# Design review: a minibinder for an archaeal aromatic ring hydroxylating enzyme

The target is an aromatic ring hydroxylating enzyme from Archaea, or possibly one domain of it.

Target sequence: MSLEEKIREKLKGIIDPELGLNIVDLGLIYELKVDNGKALIRMSLTTPACPYGPKILSDAKKAVENVPGVKEARVEITFNPPWNPSMASDEVKAMFENII

Starting binder: MTKEELIKKLQEIRTKLVENKDSISEEDLKDYIKETYILILDYYKKEDDYDHYKKKLDKFKNIKNFEKRYRNHVIFLRLIIILLEQ

Structure prediction before any mutation:
Amino acid sequence: MSLEEKIREKLKGIIDPELGLNIVDLGLIYELKVDNGKALIRMSLTTPACPYGPKILSDAKKAVENVPGVKEARVEITFNPPWNPSMASDEVKAMFENII
Amino acid sequence: MTKEELIKKLQEIRTKLVENKDSISEEDLKDYIKETYILILDYYKKEDDYDHYKKKLDKFKNIKNFEKRYRNHVIFLRLIIILLEQ
């Protein structure tokens, strides 16, 4: 597995506590770049009002830093574009369609 | 009520559910679902979408497993608020 793939697998361990779904399957990872062991992650939250936002961000940074081969990690929060349910994986989108 | 008033009330319910996740009782969840039900159906009473939401909310209140019913309702609130804000 590439370093990017290893980082993505680690990020799947991070759960949005409100929705009970991991941040990768929710489609919250907007950009993941790795260059010479330097990882940059641009990500969002399902809402700017999420009370768990700071913990999710901290957990994401720690998870990426703990991947062998990562020298440093920068995680940026963005709401541009705002998260939309259509950004989720096909499995999660199907679940959302059954709910709304 | 206006769309903006509905959104505000739904956000208040969502916030209470999330903040009280570890302490919410069976009766608390039942009351929040009932409050949501009343708000949504009153807002959509004269809309084409009324039957759609009535069917969904009737289904959700009957989910037997407490954790699944809680999670489903939090997800519903998140999705409906997003839809209304568009």

All structures and changes in binding described here are computed, not measured.

## 1. K56L/N72Y

In the starting design, our first reference, binder Lys56 (helix 3) hydrogen-bonds to the backbone of target Glu97 and Asn98 and packs against Ile100. Binder Asn72 (helix 4) grazes target Ile99. Predicted binding deteriorates sharply after these changes.

No reliable pose emerges. Leucine's side chain cannot donate hydrogen bonds, a plausible cause, though Tyr72 may contribute.

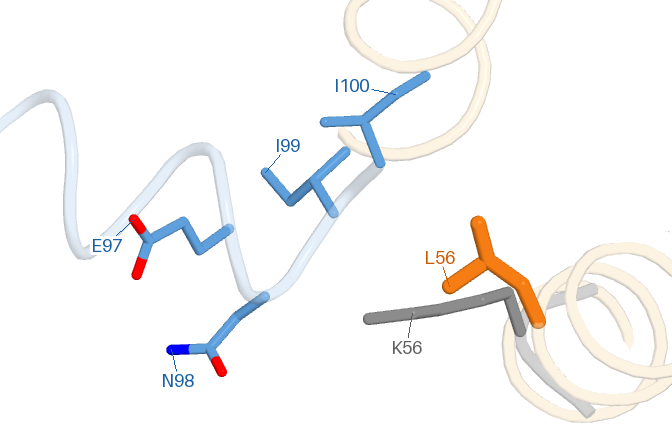
K56L near target residues Glu97 to Ile100, with the old side chain gray, the new one orange and the target blue. Each close-up shows one of several predicted models, with close polar atoms joined by dashes; the text counts only contacts that most of the models share.

## 2. K21I/K56W/N72W

Binder positions 56 and 72 change again, along with loop residue Lys21, which hydrogen-bonds to the backbone of target Pro17. The prediction is a large setback.

The model cannot place this variant confidently. Lost lysine hydrogen bonds and bulky tryptophans are both possible explanations.

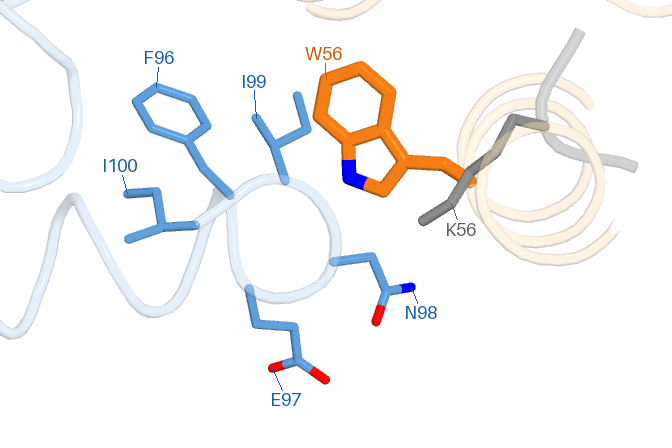
K56W near target residues Phe96 to Ile100.

## 3. R71M/L79M

On binder helix 4, Arg71 hydrogen-bonds to the backbone of target Pro17 and Glu18 and lies against Glu18, Leu19 and Gly20. Binder Leu79 contacts target Pro85, Phe96, Ile99 and Ile100. Predicted affinity falls far below the reference.

Met71 touches only Leu19, while Met79 keeps its partners except Ile99. Packing by binder Lys56 and Val74 also lapses. Losing arginine's hydrogen bonds seems the likelier cause, but neither change is isolated.

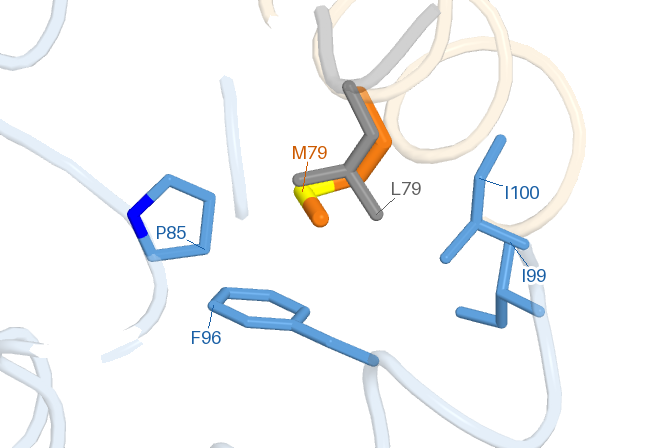
L79M among target Pro85, Phe96, Ile99 and Ile100.

## 4. K56G/V74A

These changes trim binder Lys56, the partner of the target's C-terminal backbone, and Val74 (helix 4), which rests against target Glu18. Modelled binding is much worse.

There is no dependable pose to inspect. Both replacements remove contact surface, and glycine may also loosen helix 3.

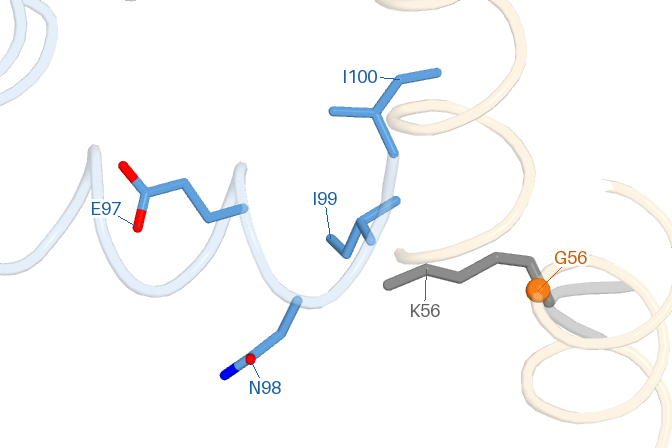
K56G laid onto the reference pose, near target residues Glu97 to Ile100.

## 5. Y53F/F60Y/N72L

On binder helix 3, Tyr53 brushes target Ile100 and Phe60 packs against Ile99, which binder Asn72 just reaches. Together, the changes greatly lower predicted affinity.

Phe53 remains marginal, Tyr60 adds a hydrogen bond to Ile99's backbone, and Leu72 packs against Ile99. However, binder Lys56 loses target Glu97 and Ile100, and binder Val18 loses target Tyr52. The local gains may come at the cost of the wider fit.

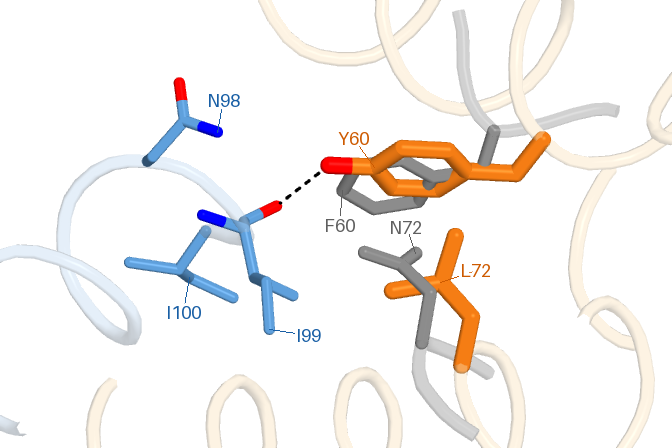
F60Y and N72L near target Asn98, Ile99 and Ile100.

## 6. R71H/L79Y

This variant replaces binder Arg71, at the target's Pro17–Gly20 loop, and Leu79, at the hydrophobic patch around target Phe96. Computed affinity decreases steeply.

The binder's placement is uncertain. Histidine may be too short to reach the loop backbone, and tyrosine may crowd the patch.

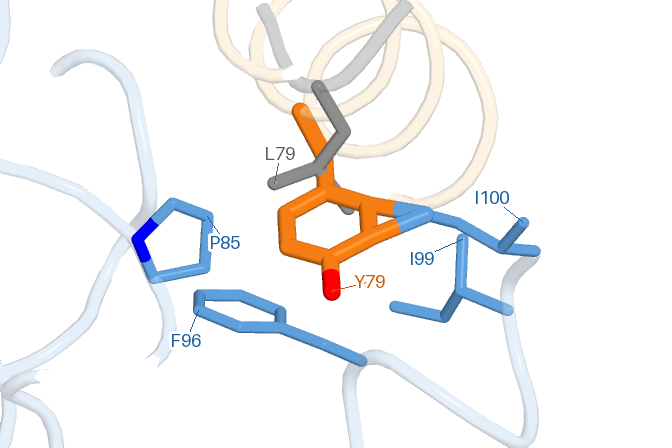
L79Y among target Pro85, Phe96, Ile99 and Ile100.

## 7. K56N/R71N

Binder Lys56 and Arg71, which both hydrogen-bond to target backbone, become asparagine. Binding is predicted to deteriorate severely.

No confident complex forms in the model. Asparagine can donate hydrogen bonds but is short and uncharged, suggesting that polarity alone is insufficient at one or both sites.

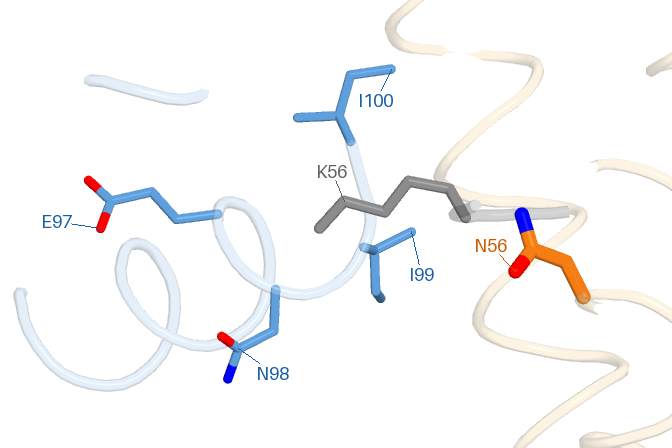
K56N laid onto the reference pose, near target residues Glu97 to Ile100.

## 8. E47S/F60I

Binder Glu47 lies in a loop without steady target contact, while Phe60 packs against target Ile99. The prediction is an improvement, and this variant becomes the reference.

Ser47 stays clear of the target, and Ile60 only skims Ile99. Binder Leu83 now meets target Ile100, while binder Leu79 leaves Ile99. A smaller residue at 60 may let the target's C-terminus settle differently, though Ser47 could share the credit.

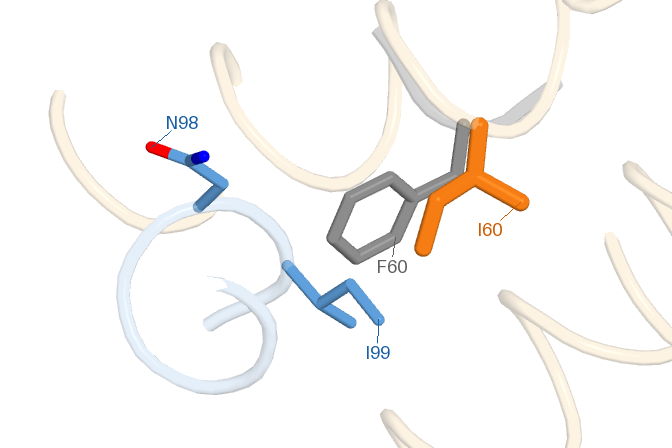
F60I near target Asn98 and Ile99.

## 9. H52I/K56I/V74K

In the new reference, binder His52 (helix 3) hydrogen-bonds to the backbone of target Ile100, Lys56 to that of Glu97 and Asn98, and Val74 packs against target Glu18. Predicted affinity drops far below the reference.

The pose is unresolved. Isoleucines cannot supply those side-chain hydrogen bonds, and any attraction between Lys74 and Glu18 apparently fails to compensate.

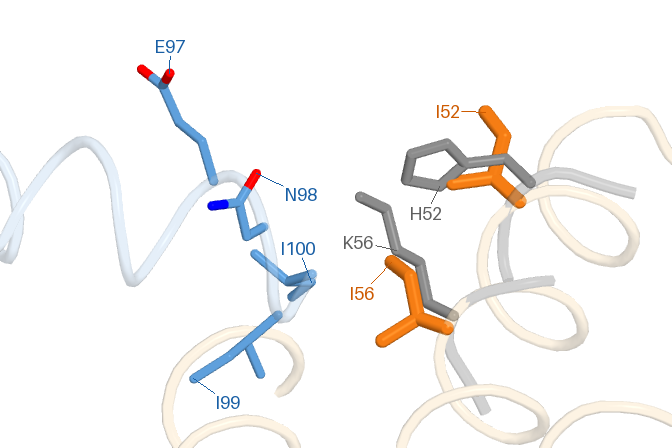
K56I and H52I laid onto the reference pose, near target residues Glu97 to Ile100.

## 10. K16F/D49E

Neither binder Lys16 (helix 1) nor Asp49 (helix 3) contacts the target steadily. Modelled binding is essentially unaffected, and the reference stands.

The replacements also stay outside the interface, which probably explains the tolerance.

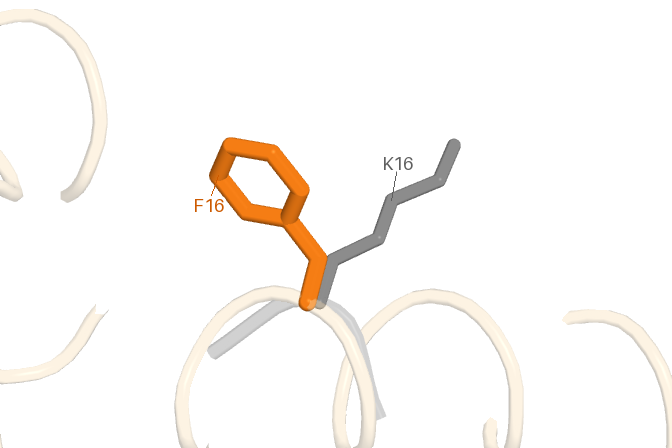
K16F, with no target residue close enough to draw.

## 11. E67K/I82Y

On binder helix 4, Glu67 has no stable target partner, while Ile82 packs against target Trp83 and Pro85. The pair leaves predicted affinity about unchanged and is not carried forward.

Lys67 makes no steady contact, and Tyr82 trades Trp83 for Asn84. Binder Arg78 gains a hydrogen bond to target Thr46's backbone but leaves Leu19, and binder Arg71 loses its backbone hydrogen bonds. These shifts may offset one another.

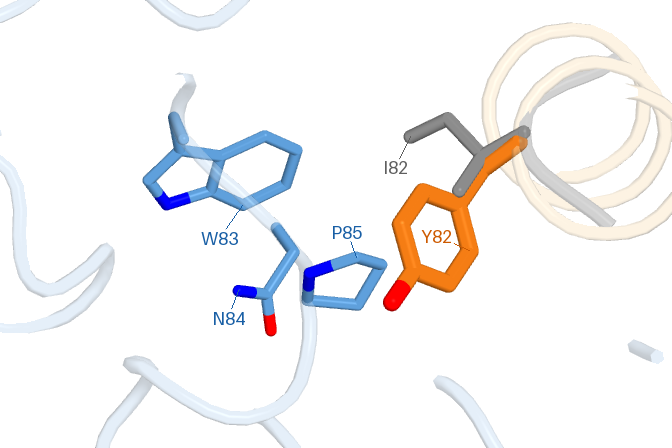
I82Y near target Trp83, Asn84 and Pro85.

## 12. K21E/R71K

Binder Lys21 and Arg71 both hydrogen-bond to the backbone of target Pro17, with Arg71 also engaging Glu18, Leu19 and Gly20. Computed affinity decreases greatly.

Neither replacement holds a steady contact. Binder Val18 and Val74 leave target Glu18, and binder Lys56 loses target Asn98. Lysine may lack the reach and broad contact surface of arginine, while Glu21 may be repelled by this acidic loop.

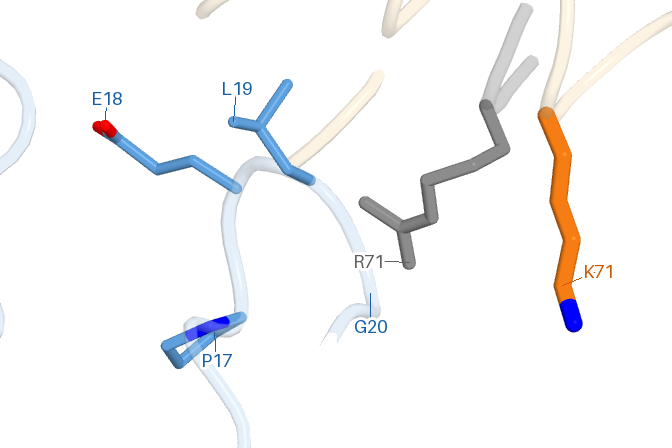
R71K near target residues Pro17 to Gly20.

## 13. K21I/R71M/N72F

The same binder residues at the Pro17 loop change, along with Asn72, which in this reference packs against target Ile99. Predicted binding deteriorates heavily.

Phe72 keeps that packing, but Ile21 and Met71 disengage, and binder Val74 loses target Glu18. Hydrophobic side chains appear to be poor substitutes for donors at this loop.

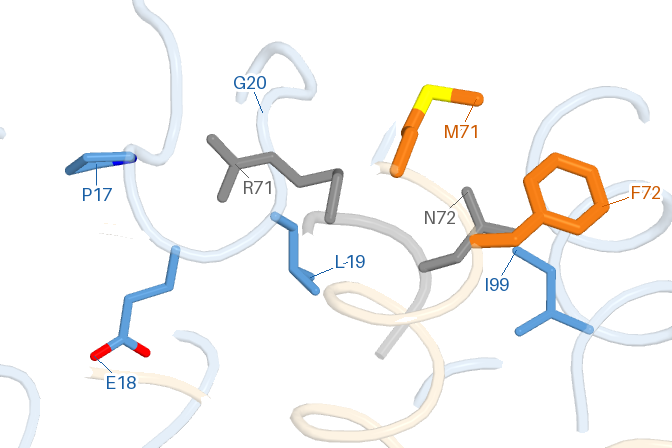
R71M and N72F near target residues Pro17 to Gly20 and Ile99.

## 14. E19K/N65D/L77I

Binder Glu19 (helix 1), Asn65 (a loop) and Leu77 (helix 4) all lack steady target contacts. The computed result is an improvement, making this the reference.

The new residues remain outside the interface, but binder Arg78 gains hydrogen bonds to the backbone and side chain of target Thr46. The effect is presumably indirect and cannot be assigned to any single change.

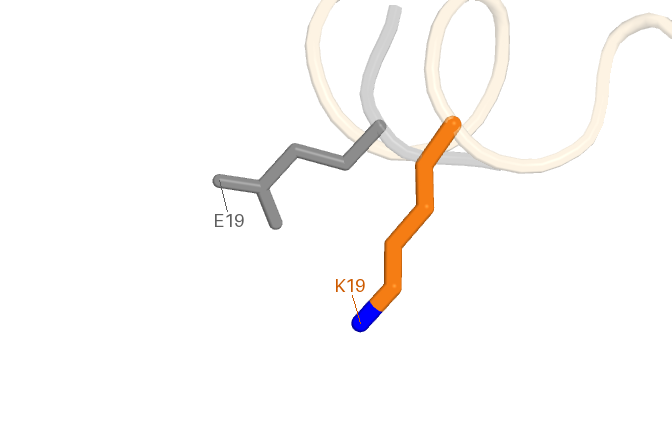
E19K, with no target residue close enough to draw.

## 15. D42E/R78Y

Binder Asp42 (helix 2) has no steady target contact. Binder Arg78 (helix 4) forms a salt bridge with target Glu18, hydrogen-bonds to Thr46 and packs against Glu18, Leu19 and Thr47. Predicted affinity falls below the reference.

Glu42 stays clear. Tyr78 contacts Leu19 and hydrogen-bonds to Thr46 but cannot form the salt bridge. Binder Arg14 and Val74 also lose their respective salt bridge and packing with Glu18, and binder Arg71 its hydrogen bond to target Pro17. A looser hold on this loop probably contributes.

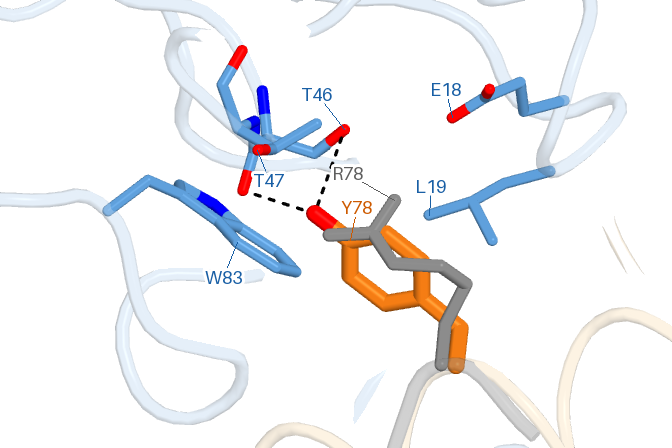
R78Y near target Glu18, Leu19, Thr46, Thr47 and Trp83.

## 16. K61Y/R78Y/I82Y

Tyrosines replace binder Lys61 (helix 3, no steady contact), Arg78 (at target Glu18 and Thr46) and Ile82 (at target Trp83 and Pro85). Modelled binding is about the same, so the reference stays.

Tyr61 has no target partner. Tyr78 contacts Leu19, Thr46 and Trp83, and Tyr82 contacts Asn84 and Pro85. The Glu18 salt bridges disappear again, as do hydrogen bonds to target Pro17 and Glu97, but binder His52 and Tyr53 engage target Ile100. The added contacts may offset the cost of replacing Arg78.

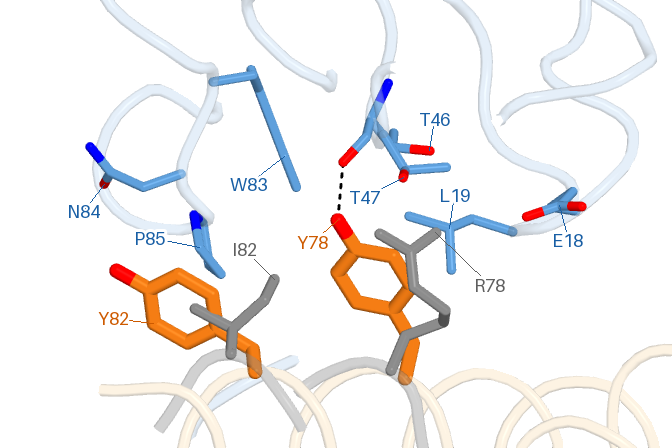
R78Y and I82Y near target Glu18, Leu19, Thr46, Thr47 and Trp83 to Pro85.

## The best design and what the target favors

Variant 14 is the best overall. It carries E19K/E47S/F60I/N65D/L77I, has a confidently modelled interface and is predicted to bind better than the start.

Final binder: MTKEELIKKLQEIRTKLVKNKDSISEEDLKDYIKETYILILDYYKKSDDYDHYKKKLDKIKNIKDFEKRYRNHVIFIRLIIILLEQ

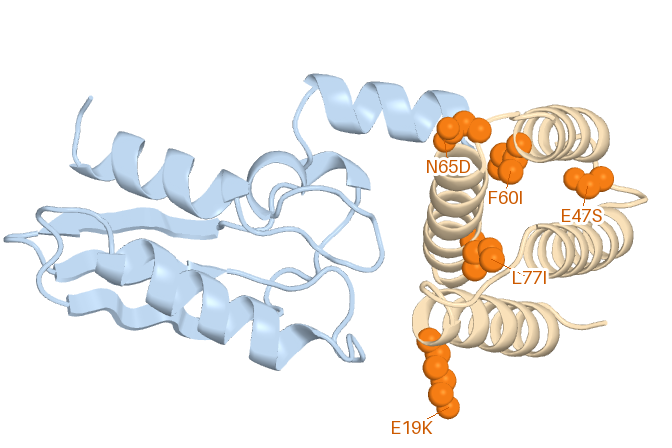
The final complex, with the target pale blue, the binder pale orange and side chains that differ from the start as orange spheres.

The predictions favor long, positively charged side chains at the target's polar sites. Binder Arg14 and Arg78 pair with target Glu18, and Arg78 also bonds to Thr46. Binder Arg71 holds the backbone of target Pro17 and Glu18, and binder Lys56 that of Glu97 and Asn98. Every variant replacing Lys56 or Arg71 fares far worse in prediction, although neither is changed alone. Replacing Arg78 with tyrosine is at best neutral, in combination.

The predictions also favor retaining the hydrophobic contacts. Binder Ile75, Phe76, Leu79, Ile80 and Leu83 cover target Pro85, Phe96, Ile99 and Ile100, while binder Val18 and Val74 flank target Glu18. Binder position 82, beside target Pro85, accepts isoleucine or tyrosine, and position 60 needs no aromatic ring.

The changes to avoid, on these predictions, are shortening the backbone-binding residues or making them hydrophobic. Larger hydrophobic residues at binder position 72 rescue no variant. Both predicted gains leave the charged anchors intact and come with changes at the edge of the interface or beyond it.